A binder for the DUF192 domain-containing protein of Candidatus Komeilibacteria faced a site of mixed chemistry. Exposed backbone groups needed hydrogen-bond partners, while aromatic and aliphatic side chains, interspersed with charged ones, needed nonpolar cover. All structures and binding outcomes here were predicted from modelled complexes, not measured.

Target sequence: MLLLAVLVTACRQAPATITSVTVGLQTVRVTEARTLEEQAKGLAGVSELSWNQGMIFPFPDKSKRTFWMKGMKIPIDIIWIADDTVVGIERSAKVPSELVPDIALPRYTSPEPVNYVLEVRAGFADQFGILIGDAVSVR

Starting binder: VFDPDFFDPVYARRNARELLEAMRRAGFESDDEVFRRIMERLRKLAGKRHLTEEEFQEMVSLLLQLGERFYEYLERRERRRRQ

The binder's N-terminal loop lay along the target's Thr66 to Trp68, while its first and third helices met the stretch from Leu99 to Pro106. Each variant was made from, and compared with, the best design so far, called the parent. All replacements were in the binder.

The first variant was Q57E+L64I+Y71R, in the third helix. Gln57 had no lasting contact, Leu64 grazed the target's Arg107 and Thr109, and Tyr71 rested on its Val100 and Pro106. Predicted binding was stronger, and this became the parent. Glu57 and Ile64 stayed clear, while Arg71 kept tyrosine's partners and hydrogen-bonded to the target's Ala104 backbone. That bond was a plausible source of the gain, though the replacement was not isolated.

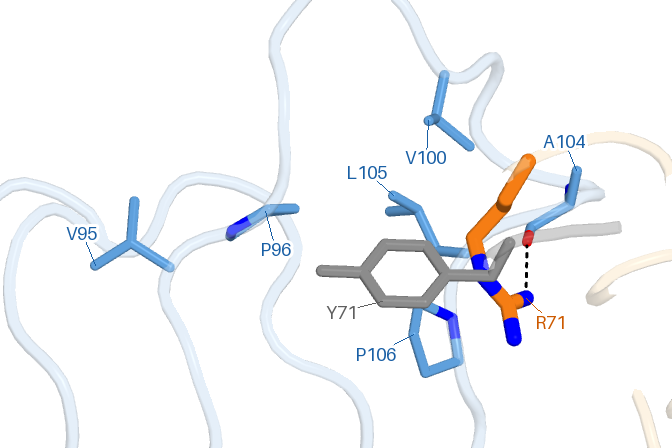
Y71R beside the target's Val100, Ala104 and Pro106, with the old side chain gray, the new one orange and target residues blue. Dashes in these pictures mark polar contacts in a single prediction; the text follows the consensus of the predictions, so the two can differ.

F2V+F6Y altered the loop, where Phe2 nestled among the target's Leu36, Gln39, Phe59, Arg65 and Phe67, and Phe6 met its Ile103 and Arg107. The modelled interface deteriorated. Tyr6 kept the same partners, but Val2 lost Leu36 and Arg65 despite reaching the target's Phe57, suggesting that valine underfilled this pocket.

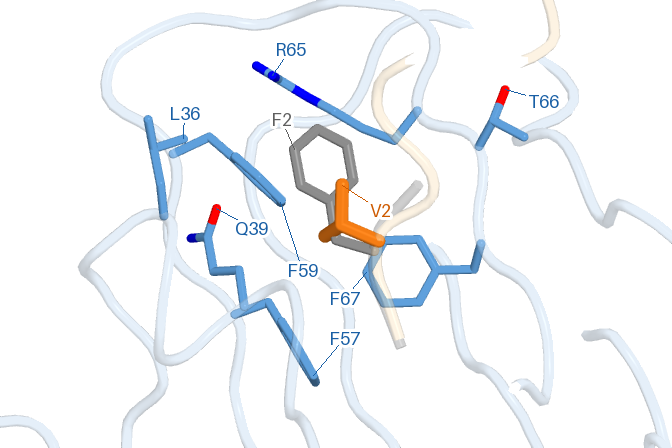
F2V among the target's Leu36, Gln39, Phe59, Arg65 and Phe67.

R71A shortened the side chain that spanned the target's Val100, Ala104 and Pro106. The calculation disfavored it. Ala71 retained only Val100, so arginine's reach, its hydrogen bond or both probably mattered.

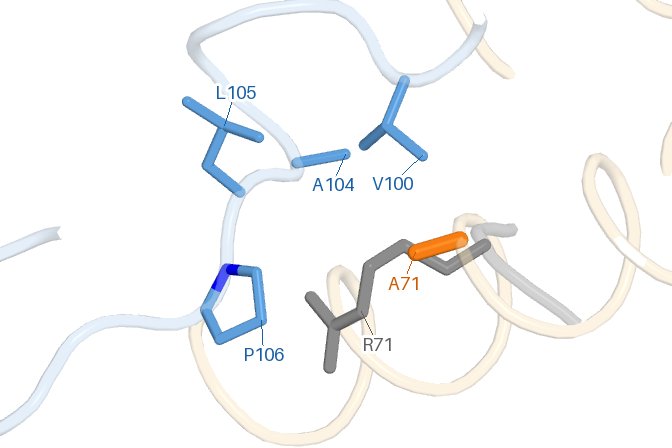
R71A near the target's Val100, Ala104 and Pro106.

V1Y+R71L replaced that arginine along with Val1, which touched the target's Lys41, Gly42 and Trp68 and hydrogen-bonded through its backbone to Trp68 and Glu119. Predicted binding was far weaker. The pose shifted: Tyr1 took over Phe2's pocket, and Phe2 moved to the target's Thr66 and Trp68. Leu71 lacked the Ala104 bond. Either the slipped loop or the missing bond could have been costly.

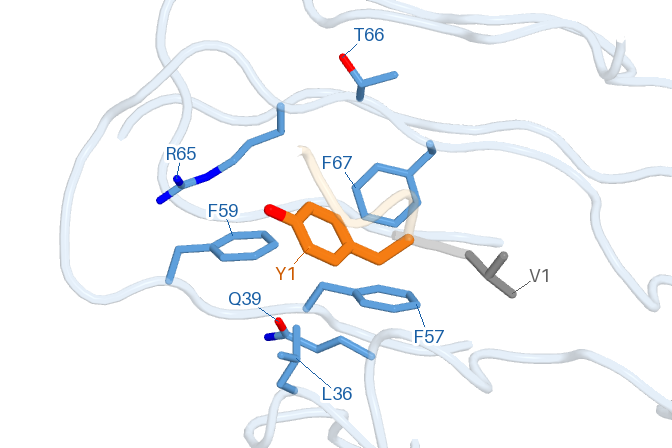
V1Y with the target's Leu36, Gln39, Phe59 and Phe67.

V1P+F2Y changed both the valine against the target's Trp68 and the phenylalanine in the neighboring pocket. The modelled interface improved, and both replacements were carried forward. Pro1 gave up the Glu119 bond but kept the one to Trp68 and added the target's Met69 and Met72, while Tyr2 preserved phenylalanine's contacts. Proline's rigidity and wider nonpolar contact may have helped, but tyrosine's share could not be separated.

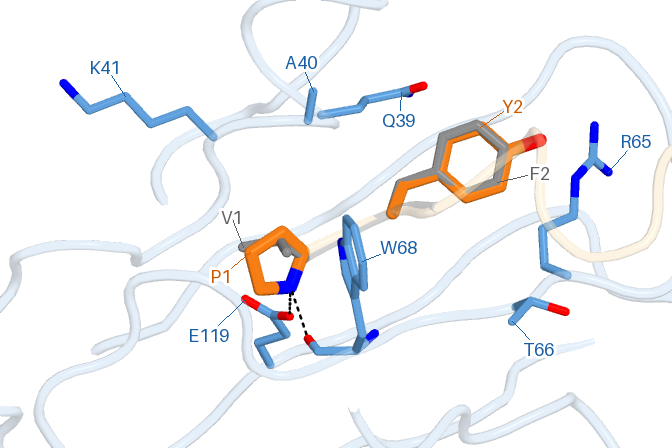
V1P+F2Y beside the target's Gln39, Lys41, Arg65 and Trp68.

In R13K+N15L+E75L, Arg13 had been clear of the target, Asn15 against its Ile103, and Glu75 just within reach of its Ser97. This variant was predicted to bind much worse. Lys13 remained clear and Leu15 kept Ile103. Leu75 reached the target's Val100, which the binder's Leu74 left, and Arg71 lost its packing against Ala104. These modest rearrangements did not readily explain so large a decline.

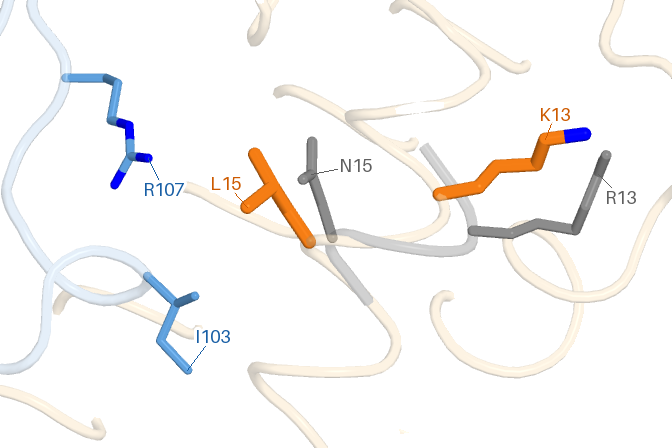
N15L and R13K with the target's Ile103 and Arg107.

Y2Q+D3V+F7H replaced the pocket tyrosine, the aspartate that formed a salt bridge with the target's Arg107, and the phenylalanine lying on its Thr66. The calculation strongly disfavored the combination. Gln2 lost Leu36 and Arg65, Val3 could not pair with a charge, and His7 made no lasting contact. Backbone hydrogen bonds from positions 2 and 3 survived, suggesting that they were insufficient without suitable side chains.

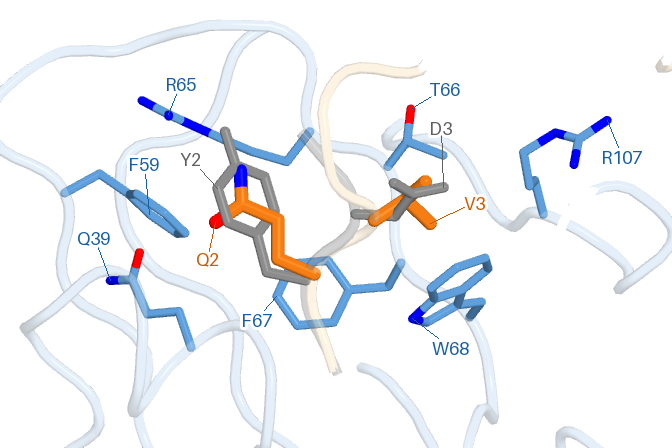
Y2Q and D3V near the target's Gln39, Phe59, Thr66 and Arg107.

A22G removed a methyl group in the first helix that brushed the target's Pro101 and Ile103. This was predicted to weaken binding. Gly22 made no lasting contact, and glycine's flexibility may also have destabilized the helix.

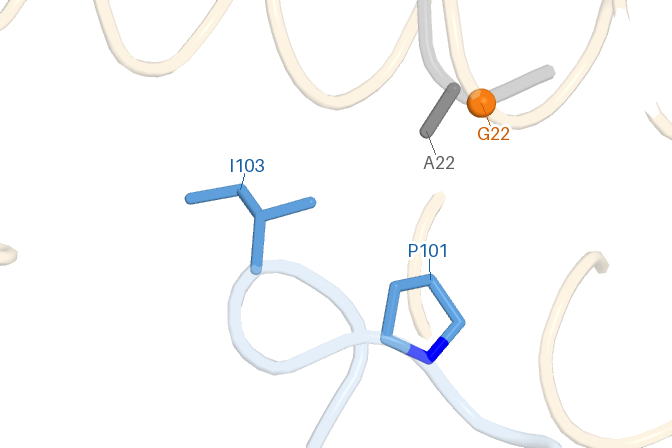
A22G opposite the target's Pro101 and Ile103.

F6L+E18D involved two residues touching the target's Ile103, with Phe6 also against its Arg107. The modelled interface deteriorated. Leu6 kept only Arg107, and Asp18 hardly reached Ile103, so the smaller side chains probably left that isoleucine less well covered.

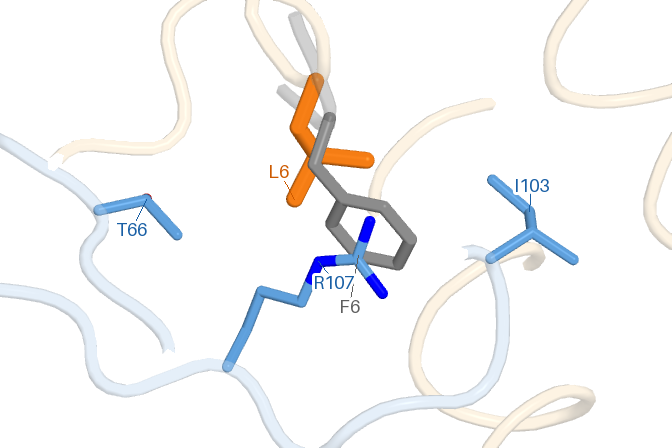
F6L near the target's Thr66, Ile103 and Arg107.

L63F changed a third-helix leucine that had no lasting target contact. The variant was predicted to bind better and became the parent. Phe63 reached the target's Ile103, and its larger ring likely helped by burying more of that nonpolar side chain.

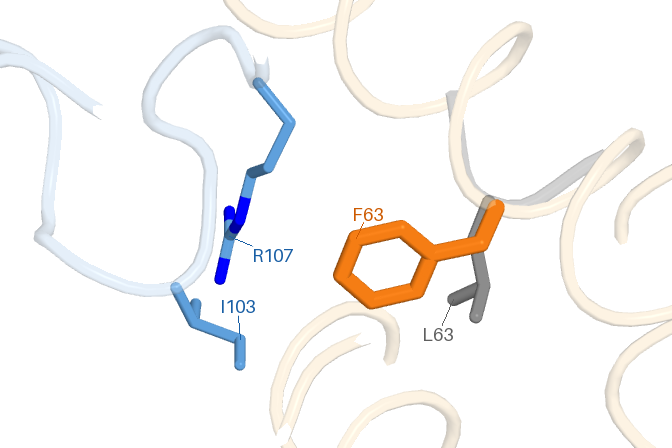
L63F with the target's Ile103 and Arg107.

P1V+R71V replaced the proline beside the target's Trp68 and Met69 and the arginine bonded to its Ala104. Predicted binding fell sharply. Val1 regained the Glu119 bond but lacked Gly42 and Met69, while Val71 touched only Val100. The latter resembled alanine at that position, so lost reach probably contributed, though both replacements may have mattered.

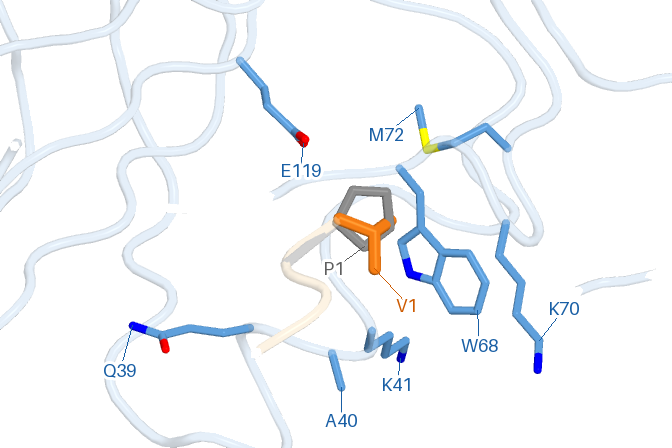
P1V among the target's Lys41, Trp68, Met72 and Glu119.

V10E+E75L altered two residues with no persistent hold on the target. Predicted binding was essentially unchanged, and the parent was retained. Glu10 stayed clear and Leu75 only skimmed the target's Ser97 and Leu99, consistent with peripheral positions.

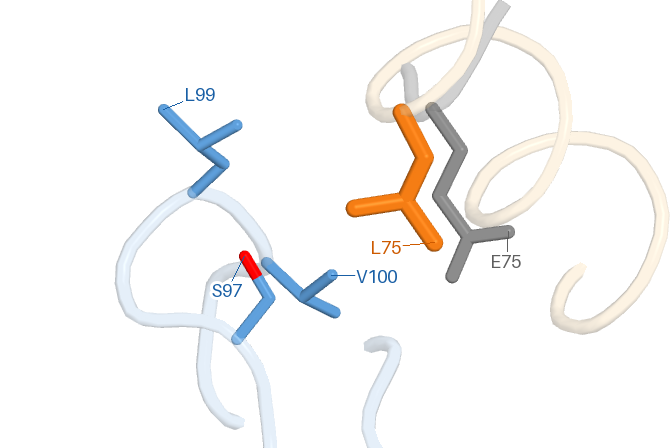
E75L near the target's Ser97, Leu99 and Val100.

In N15L+G67A+R69M, Asn15 had touched the target's Ile103, Gly67 had grazed its Ala104, and Arg69 had been clear. The calculation showed no real preference, so the parent stayed. Leu15 kept Ile103, Ala67 settled against Ala104, and Met69 remained clear, while the binder's Phe7 lost the target's Thr66 and Thr109. Gains and losses may have cancelled. N15L and E75L had each now appeared in a neutral variant, leaving their earlier decline alongside R13K unexplained.

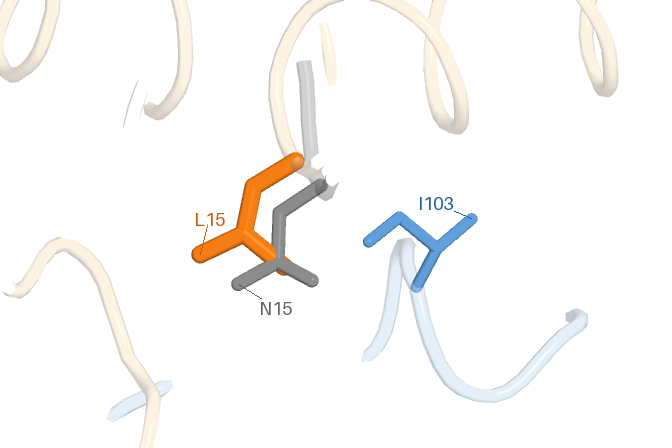
N15L beside the target's Ile103.

D3G+E18D+R71Q changed the salt-bridging aspartate, the glutamate against the target's Ile103, and the arginine bonded to its Ala104. Predicted binding was much weaker. No reliable bound arrangement emerged, so new contacts could not be assigned. Disturbing the loop and both contacting helices together may have left too little anchorage.

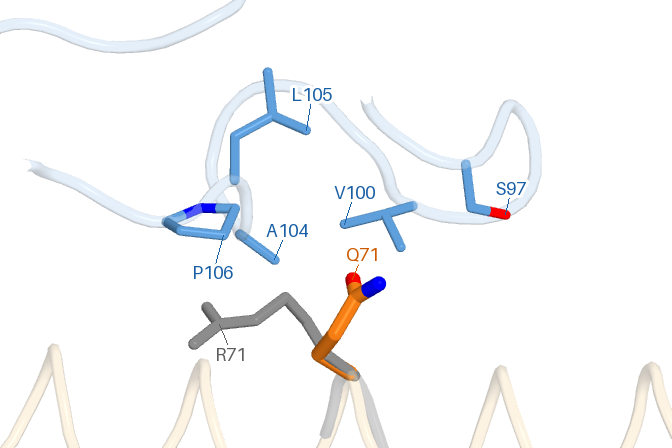
R71Q laid onto the parent's pose, near the target's Val100, Ala104 and Pro106.

F6H+L19Y+R71L replaced Phe6, then against the target's Thr66 and Arg107, Leu19, against its Ile103 and Ala104, and the same arginine. The calculation heavily disfavored this variant, whose placement was also too uncertain to interpret. Leucine could not supply arginine's hydrogen bond, but a more polar ring at 6 or crowding at 19 might equally have contributed.

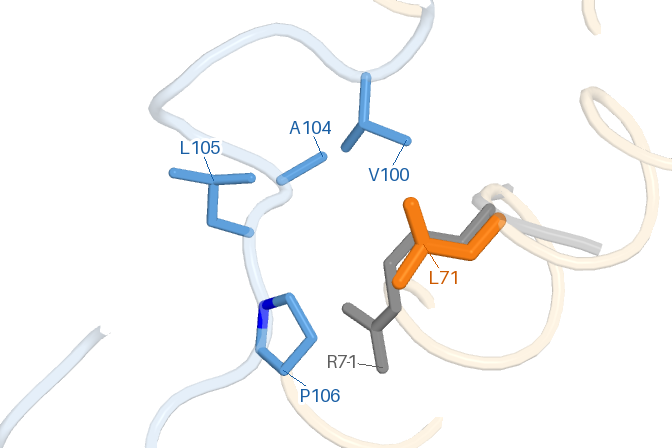
R71L laid onto the parent's pose, near the target's Val100, Ala104 and Pro106.

P4Y replaced a loop proline resting on the target's Leu36. The modelled interface was about as good as before, and proline was kept. Tyr4 touched both Leu36 and the target's Ala40, so added contact did not guarantee a predicted gain.

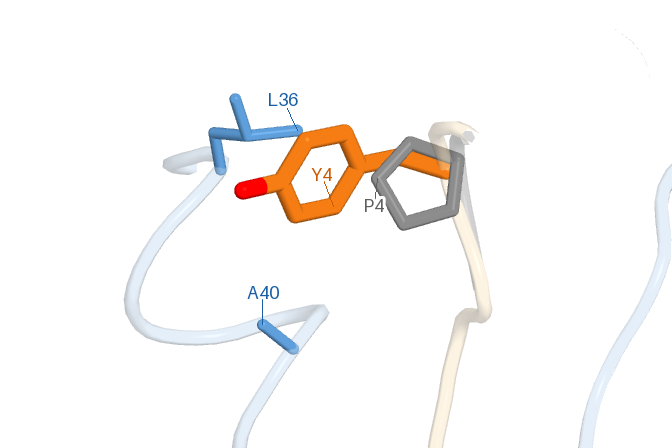
P4Y beside the target's Leu36 and Ala40.

The best design overall carried V1P+F2Y+Q57E+L63F+L64I+Y71R. It was predicted to bind far better than the starting binder, with a confidently modelled interface.

Final binder: PYDPDFFDPVYARRNARELLEAMRRAGFESDDEVFRRIMERLRKLAGKRHLTEEEFEEMVSLFIQLGERFREYLERRERRRRQ

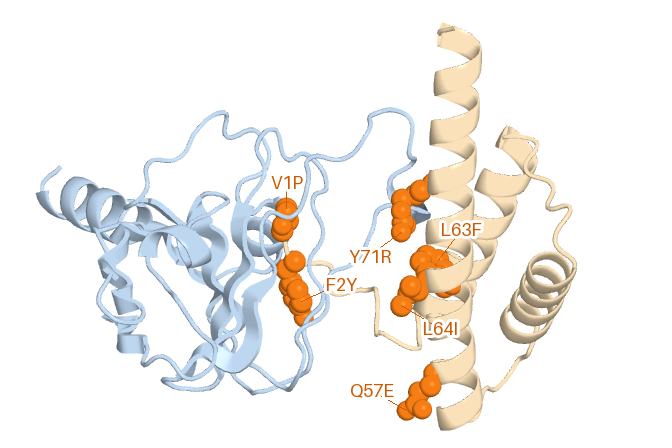
The final complex, with the target pale blue, the binder pale orange and side chains that differ from the start as orange spheres.

The predictions favored a binder loop hydrogen-bonded to the backbone of the target's Gln39, Thr66 and Trp68. It fared best with compact proline at 1, an aromatic pocket residue at 2, aspartate at 3 facing the target's Arg107, and phenylalanines at 6 and 7, although these preferences came from combined replacements. Single replacements gave firmer support in the helices: phenylalanine at 63 against the target's Ile103, alanine over glycine at 22, and arginine over alanine at 71, where a long hydrogen-bond donor could cross the target's Val100 and Pro106 and reach its Ala104 backbone. The calculations disfavored variants that put a bulky ring at 1, shrank the residues at 2, 6 or 18, or removed the charge at 3 or the arginine at 71.